# Fitting a nanobody to the helices of an anti-sigma factor antagonist

The surface this nanobody covers is mostly helical, a patch of leucine, isoleucine and valine side chains with polar residues around it. It belongs to an anti-sigma factor antagonist from Cyanophyceae, the cyanobacteria.

Target sequence: MITYRKGNSVLIQPKGHLDLEGGMTLKHKLTEVICDRHDLCIVDLTEVEFIDSAGLTALIYGLNLALENGCRLTLHNPHPSVKLVFEITQLDQVFEIVESTQLEQDFSAMPELIFTAVPLVSAA

Starting nanobody: QVQLVESGGGLVQAGDSLRLSCAASGRTSRFRDMGWFRQALGKEREFVAVINLNDGSTYYTDSVKGRFTISRDNAKNTVYLQMNSLKPEDTAVYYCARLLNPKLIGNEFLDLLAYWGQGTQVTVSS

Computed backbone of the complex, before any changes:
Amino acid sequence: MITYRKGNSVLIQPKGHLDLEGGMTLKHKLTEVICDRHDLCIVDLTEVEFIDSAGLTALIYGLNLALENGCRLTLHNPHPSVKLVFEITQLDQVFEIVESTQLEQDFSAMPELIFTAVPLVSAA
Amino acid sequence: QVQLVESGGGLVQAGDSLRLSCAASGRTSRFRDMGWFRQALGKEREFVAVINLNDGSTYYTDSVKGRFTISRDNAKNTVYLQMNSLKPEDTAVYYCARLLNPKLIGNEFLDLLAYWGQGTQVTVSS
């Protein structure tokens, strides 16, 4: 799992399976970065091949924590099989899911990642 | 944090009425829907009623239609459940909930996607 930091934004790149073990690892990392007061946390799902209920629970935990801490959480580039899991569970109506290109490169060399679409999740 | 406080439960006889209240506090702007769920002893929690806090639209489970009315007072951050023509089958702990999306009421992750009150007991004797 790779993490990039730029300003108040963080990019997290989990790999492989978001199952019991992969979900616990992701949950720990999300807790660390969200409690470190970032404005934006991006989870790049490009390298995620599988997700089950344990992985979804970890993402929901991260979403709830982000809401409590004023952090925007976005999920990027789910594979079709993972995207289907979000659709079947209707969690695509809860998470901000974005398709993006060159995310790692943009984060390493870029200023602020700005998504101008209407936020699916916002703090008051 | 979101806090929800239910009140108005009690012991009543069949045919009686009760009015439950749920006061919300904390950061709630993202949770645009509030609802009532109930759990009878030994059963799973079930949906009762929901109201959209913005447009006032409502939805009820079939077993309470025509008897229960959900309403809101946005100035007080409070929703109400008026329960008329109560039956022994309505006996349960009633929970207030604040929901991210009412389309998720049947979702297996609902408990993680909602904020819950502590519950208030309603007992209807025959």

Residues are numbered sequentially along each chain, without an antibody numbering scheme. All complexes here are computer models, so every binding outcome is a prediction rather than a measurement.

At the start, most contact comes from the binder's CDR3 loop. Its F109, L113 and L104 rest on a surface that includes target L56, I60, L91 and V94. Binder N107 hydrogen-bonds to the backbone of target T89, and the backbone of binder L112 bonds to target N64. From CDR1, R30 leans on target L67. Each trial makes one or more swaps in the working design, the best one so far.

## The loops facing target L67 and V94

Trial 1 makes R32N+L100H+E108R. Binder L100 only grazes target V94, while R32 and E108 have no lasting contact with the target. The result is a better predicted binder and becomes the working design.

The new H100 lies against target L67 and V94, and binder F31 now meets L67 too. Binder R108 brushes target T89, and N32 still has no steady partner. Histidine's flat ring may bridge this part of the surface better than leucine, though the gain cannot be assigned to one swap.

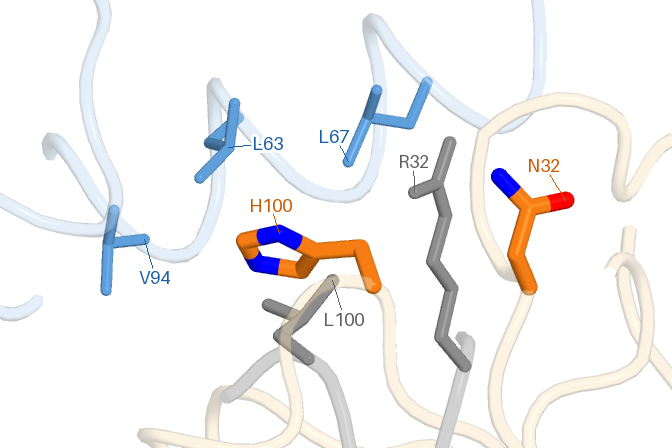
L100H and R32N with target L63, L67 and V94, showing old side chains in gray, new ones in orange and target residues in blue. These views use one predicted model apiece and draw its polar contacts as dashes; a bond that most other predictions lack is treated as absent in the text.

## CDR3 over target I60 and T89

Trial 2 tries R108S+L112T. Binder R108 has its light touch on target T89, and L112 sits against target T57 while its backbone bonds to N64. Predicted binding is much weaker, and the model cannot place the variant reliably. Threonine is shorter than leucine and branches next to the backbone, which could disturb the local fit, but losing the arginine may also matter.

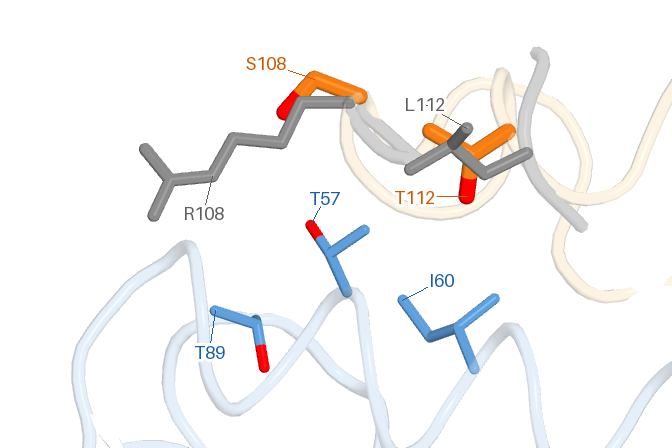
L112T and R108S beside target T57, I60 and T89.

Trial 3 combines F31L+N101Y+L113Y. Binder F31 rests on target L67, N101 skims target Q93, and L113 nestles against target I60 and V94. This is a far poorer predicted binder, with no dependable structure to inspect. Tyrosine may be too large for the space at binder position 113, although either companion swap could share the blame.

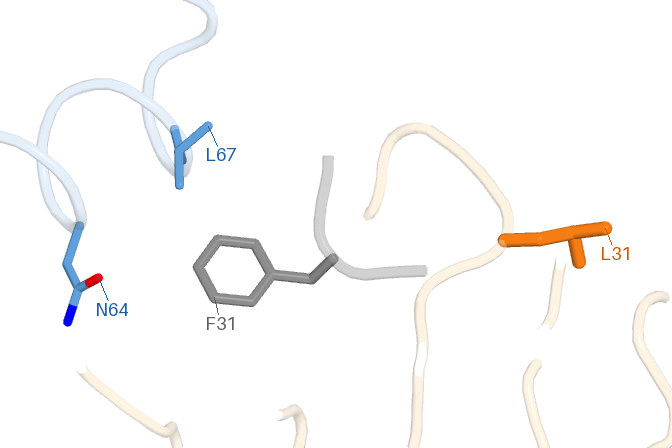
F31L overlaid on the earlier pose, near target N64 and L67.

Trial 4 brings N101T+N107G+L113R. Alongside binder N101 at target Q93 and L113 at target I60 and V94, it changes N107, which bonds to the backbone of target T89. The modelled interface deteriorates sharply, leaving the new contacts unknown. Plausibly, arginine brings a charge to an oily surface, while glycine gives up a hydrogen-bonding side chain and loosens the loop.

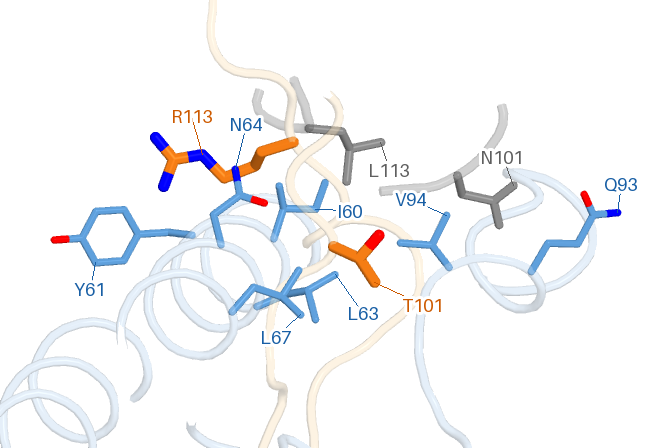
L113R and N101T overlaid on the earlier pose, with target residues including I60, N64, Q93 and V94.

Trial 5 is the single swap F109E. The binder's phenylalanine spreads across target L56, I60, T89 and L91. The variant is predicted to bind far more weakly, and no convincing complex emerges. The likely cost is that glutamate must shed water to enter a largely nonpolar site, where none of these neighbours can balance its charge.

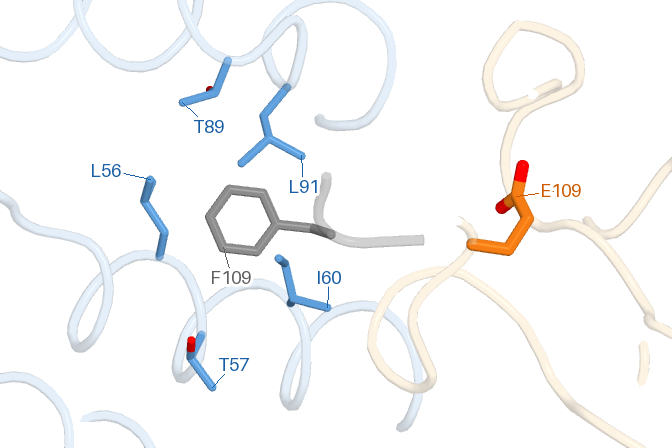
F109E overlaid on the earlier pose, among target L56, T57, I60, T89 and L91.

## CDR1 beside target E68

Trial 6 makes R27H, at a binder arginine that just reaches target E68. Predicted binding is essentially unchanged, so the working design is still the one from trial 1. Histidine keeps the same faint contact. Arginine near glutamate looks like a useful charge pair, but this one seems to contribute little.

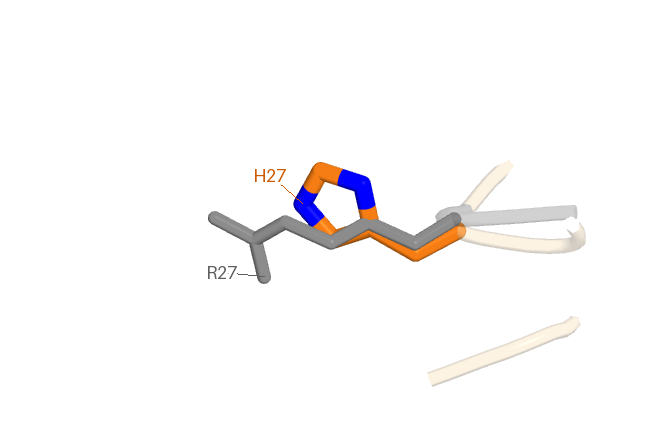
R27H with the old binder overlaid on the new pose, and no target residue close enough to draw.

## CDR3 from target T57 across to Q93 and V94

Trial 7 tests L112Y, replacing the binder leucine that contacts target T57 and makes a backbone hydrogen bond to N64. Predicted binding is greatly reduced, and the binder's position becomes uncertain. Tyrosine has the same backbone atoms, so the trouble probably starts with its long, rigid side chain, which may hold the loop away from the helix.

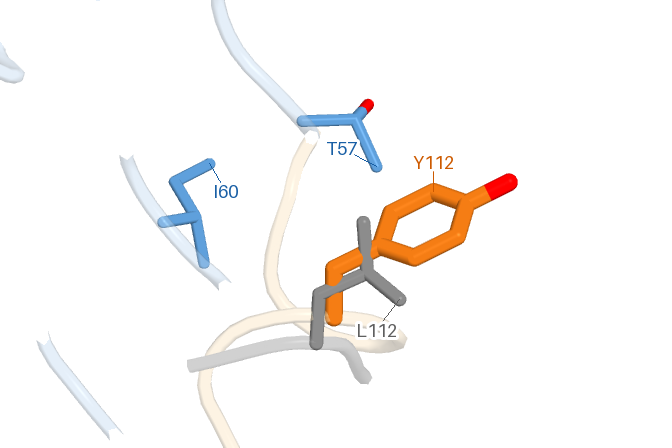
L112Y next to target T57 and I60.

Trial 8 moves one residue along with L113V, where the binder's leucine touches target I60 and V94. The variant is a much poorer predicted binder and finds no clear seat on the target. Valine is hydrophobic too, but it is a carbon shorter and branches earlier. Together with the tyrosine and arginine variants, this suggests that the site needs leucine's reach and shape as well as its oiliness.

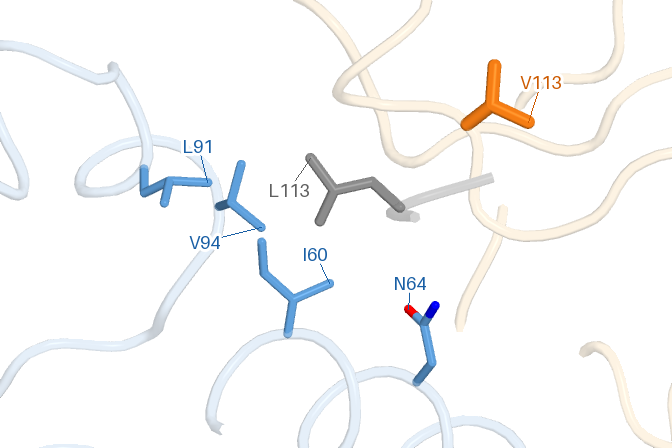
L113V overlaid on the earlier pose, with target I60, N64, L91 and V94.

Trial 9 applies the same chemistry elsewhere with L104V. This binder leucine rests on target V94. Predicted binding is stronger, and V104 joins the working design.

Valine still contacts target V94, so the contacts do not explain the gain. Its more restricted shape may help the loop settle. Whatever the cause, an identical substitution has opposite predicted effects at two positions in one loop.

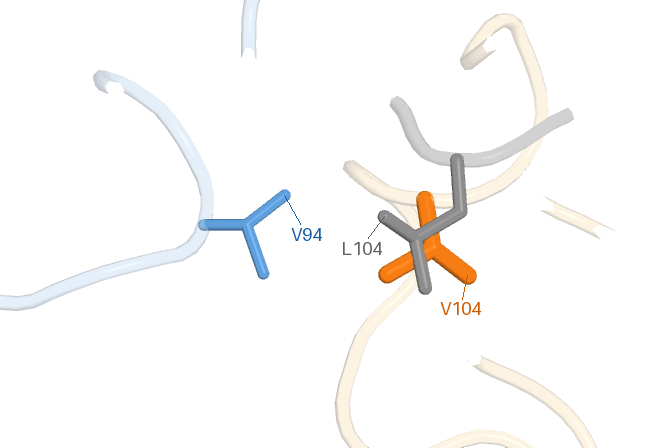
L104V beside target V94.

Trial 10 pairs L112W+L113K. In the working design, binder L112 now lies on both T57 and I60 of the target, keeping its bond to N64, while L113 covers target I60 and V94. The modelled interface deteriorates severely, and no trustworthy contacts can be read. Tryptophan's bulk and lysine's charge are both plausible causes, consistent with earlier swaps at these positions.

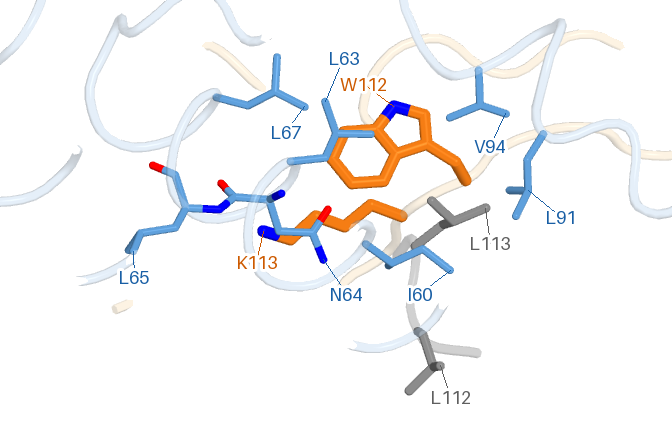
L112W and L113K overlaid on the earlier pose, with target residues including I60, N64, L91 and V94.

Trial 11 makes K103T, at a binder lysine with only a glancing contact to target Q93. Predicted binding is far weaker, with no well-defined arrangement of the two chains. So small a contact does not account for the loss. Threonine might bend CDR3 differently, or the lysine's charge might matter in a way the contacts miss.

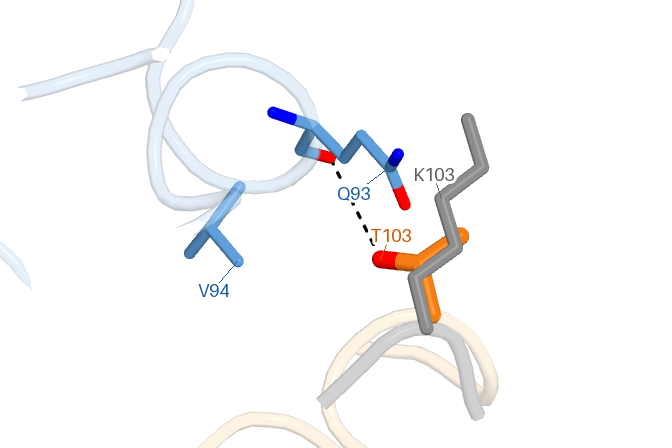
K103T near target Q93 and V94.

## Around target L56 and L91

Trial 12 tries F109L+Y115D. Binder F109 spans target L56, I60, T89 and L91, while Y115 both rests against and hydrogen-bonds to target E68. The pair gives a far poorer predicted binder, whose placement is unresolved. Leucine may cover too little of the ring's site, and aspartate may be repelled by target E68, but this trial cannot separate the two.

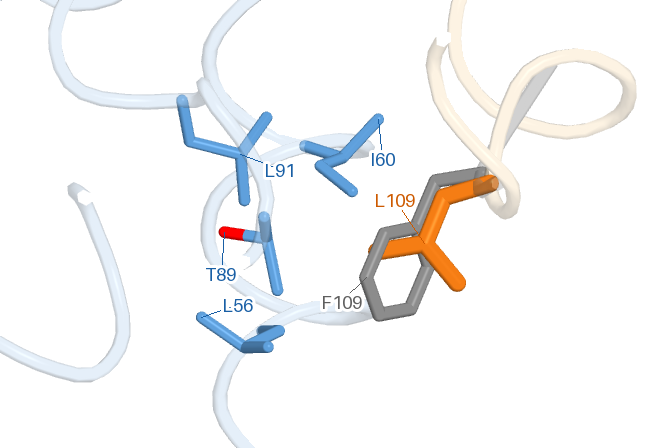
F109L among target L56, I60, T89 and L91.

Trial 13 changes that same binder phenylalanine alone, with F109S. Predicted binding is again heavily reduced, and the model offers no reliable complex. Small, polar serine would probably leave target L56, I60 and L91 uncovered. Since serine is neutral, charge cannot explain every loss at this position, and the missing ring is what the glutamate, leucine and serine variants share.

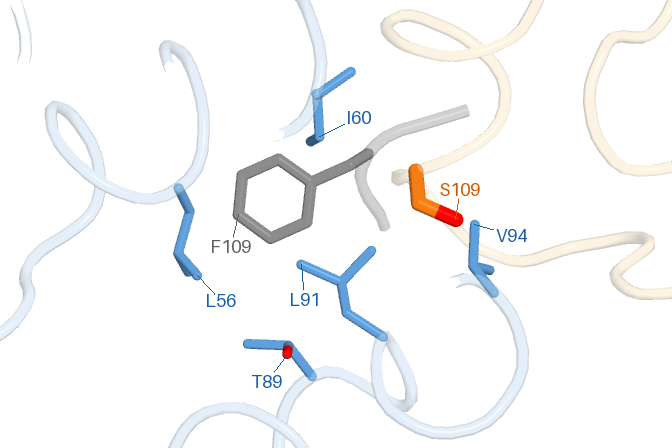
F109S overlaid on the earlier pose, with target L56, I60, T89, L91 and V94.

## The helix end at target L67 and E68

Trial 14 makes R30N+L99F. Binder R30 leans on target L67, and L99, in CDR3, has no consistent target contact. The variant is predicted to bind much more tightly, and both swaps enter the working design.

Binder N30 keeps the contact with target L67 and adds a hydrogen bond to its backbone. Carbonyls at the end of a helix often lack partners, so a short amide side chain is a natural fit. Nearby, the backbone of binder Q1 bonds to target E68, and binder F31 also reaches E68. Binder Y115 shifts its packing from target E68 to N64.

F99 makes no steady target contact either, but it may brace the binder's loops from within. Either swap, or both, could be behind the closer fit.

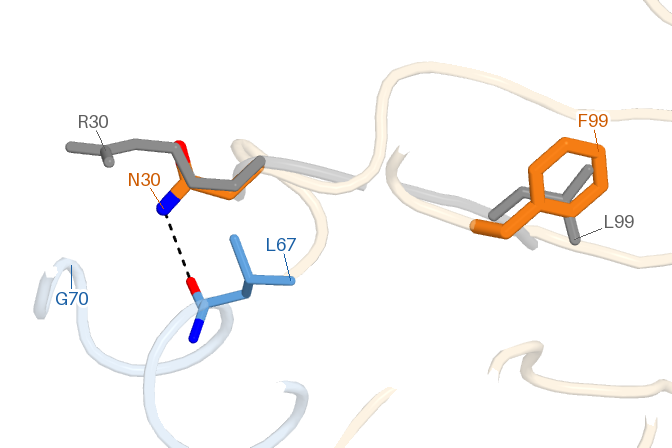
R30N and L99F with target L67 and G70.

Trial 15 tests F31H, at a binder ring that now lies across target N64, L67 and E68. Predicted binding is much weaker, so F31 stays.

Histidine still contacts target N64 and L67, and it adds a hydrogen bond to N64. Binder H100 also gains one, to the backbone of target V94. However, target E68 loses both its packing against the ring and its bond to binder Q1. The new hydrogen bonds apparently fail to repay those losses and the cost of burying a more polar ring.

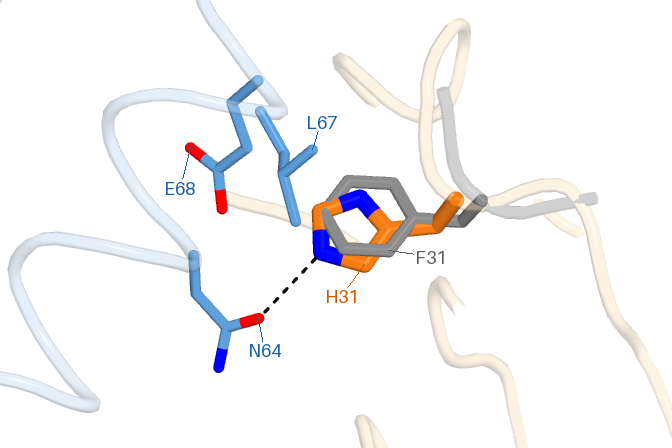
F31H beside target N64, L67 and E68.

## The interface as a whole

The best design is the one from trial 14, carrying R30N+R32N+L99F+L100H+L104V+E108R. It is a far better predicted binder than the starting nanobody, and its interface is modelled with confidence.

Final sequence: QVQLVESGGGLVQAGDSLRLSCAASGRTSNFNDMGWFRQALGKEREFVAVINLNDGSTYYTDSVKGRFTISRDNAKNTVYLQMNSLKPEDTAVYYCARFHNPKVIGNRFLDLLAYWGQGTQVTVSS

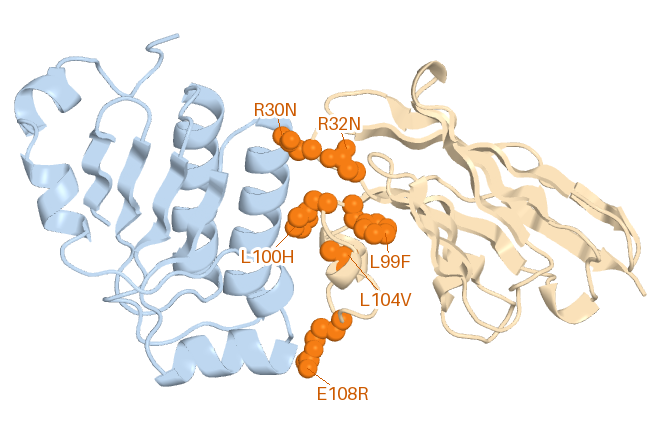
The whole final complex, with the target in pale blue, the binder in pale orange and side chains that differ from the start as orange spheres.

The predictions favor a closely fitted hydrophobic centre in CDR3: phenylalanine at binder position 109 over target L56, I60, T89 and L91, with leucines at 112 and 113 against target T57, I60 and V94. Charged or small polar residues at 109, a bulky ring at 112 and a shorter branch at 113 are the clearest things to avoid, since each sharply weakens predicted binding by itself.

At the helix end, they favor phenylalanine over histidine at binder position 31. Binder N30 and H100 suit the surface around target L67, though each arrives with other swaps. Binder N107 and Y115 hydrogen-bond to target T89 and E68 respectively and look worth keeping, although neither is tested alone.

Along the rim, the predictions prefer valine to leucine at binder position 104 and lysine to threonine at 103, while 27 accepts either arginine or histidine where tested. Overall, they favor adding polar contacts at the edge of the site while leaving its hydrophobic packing intact.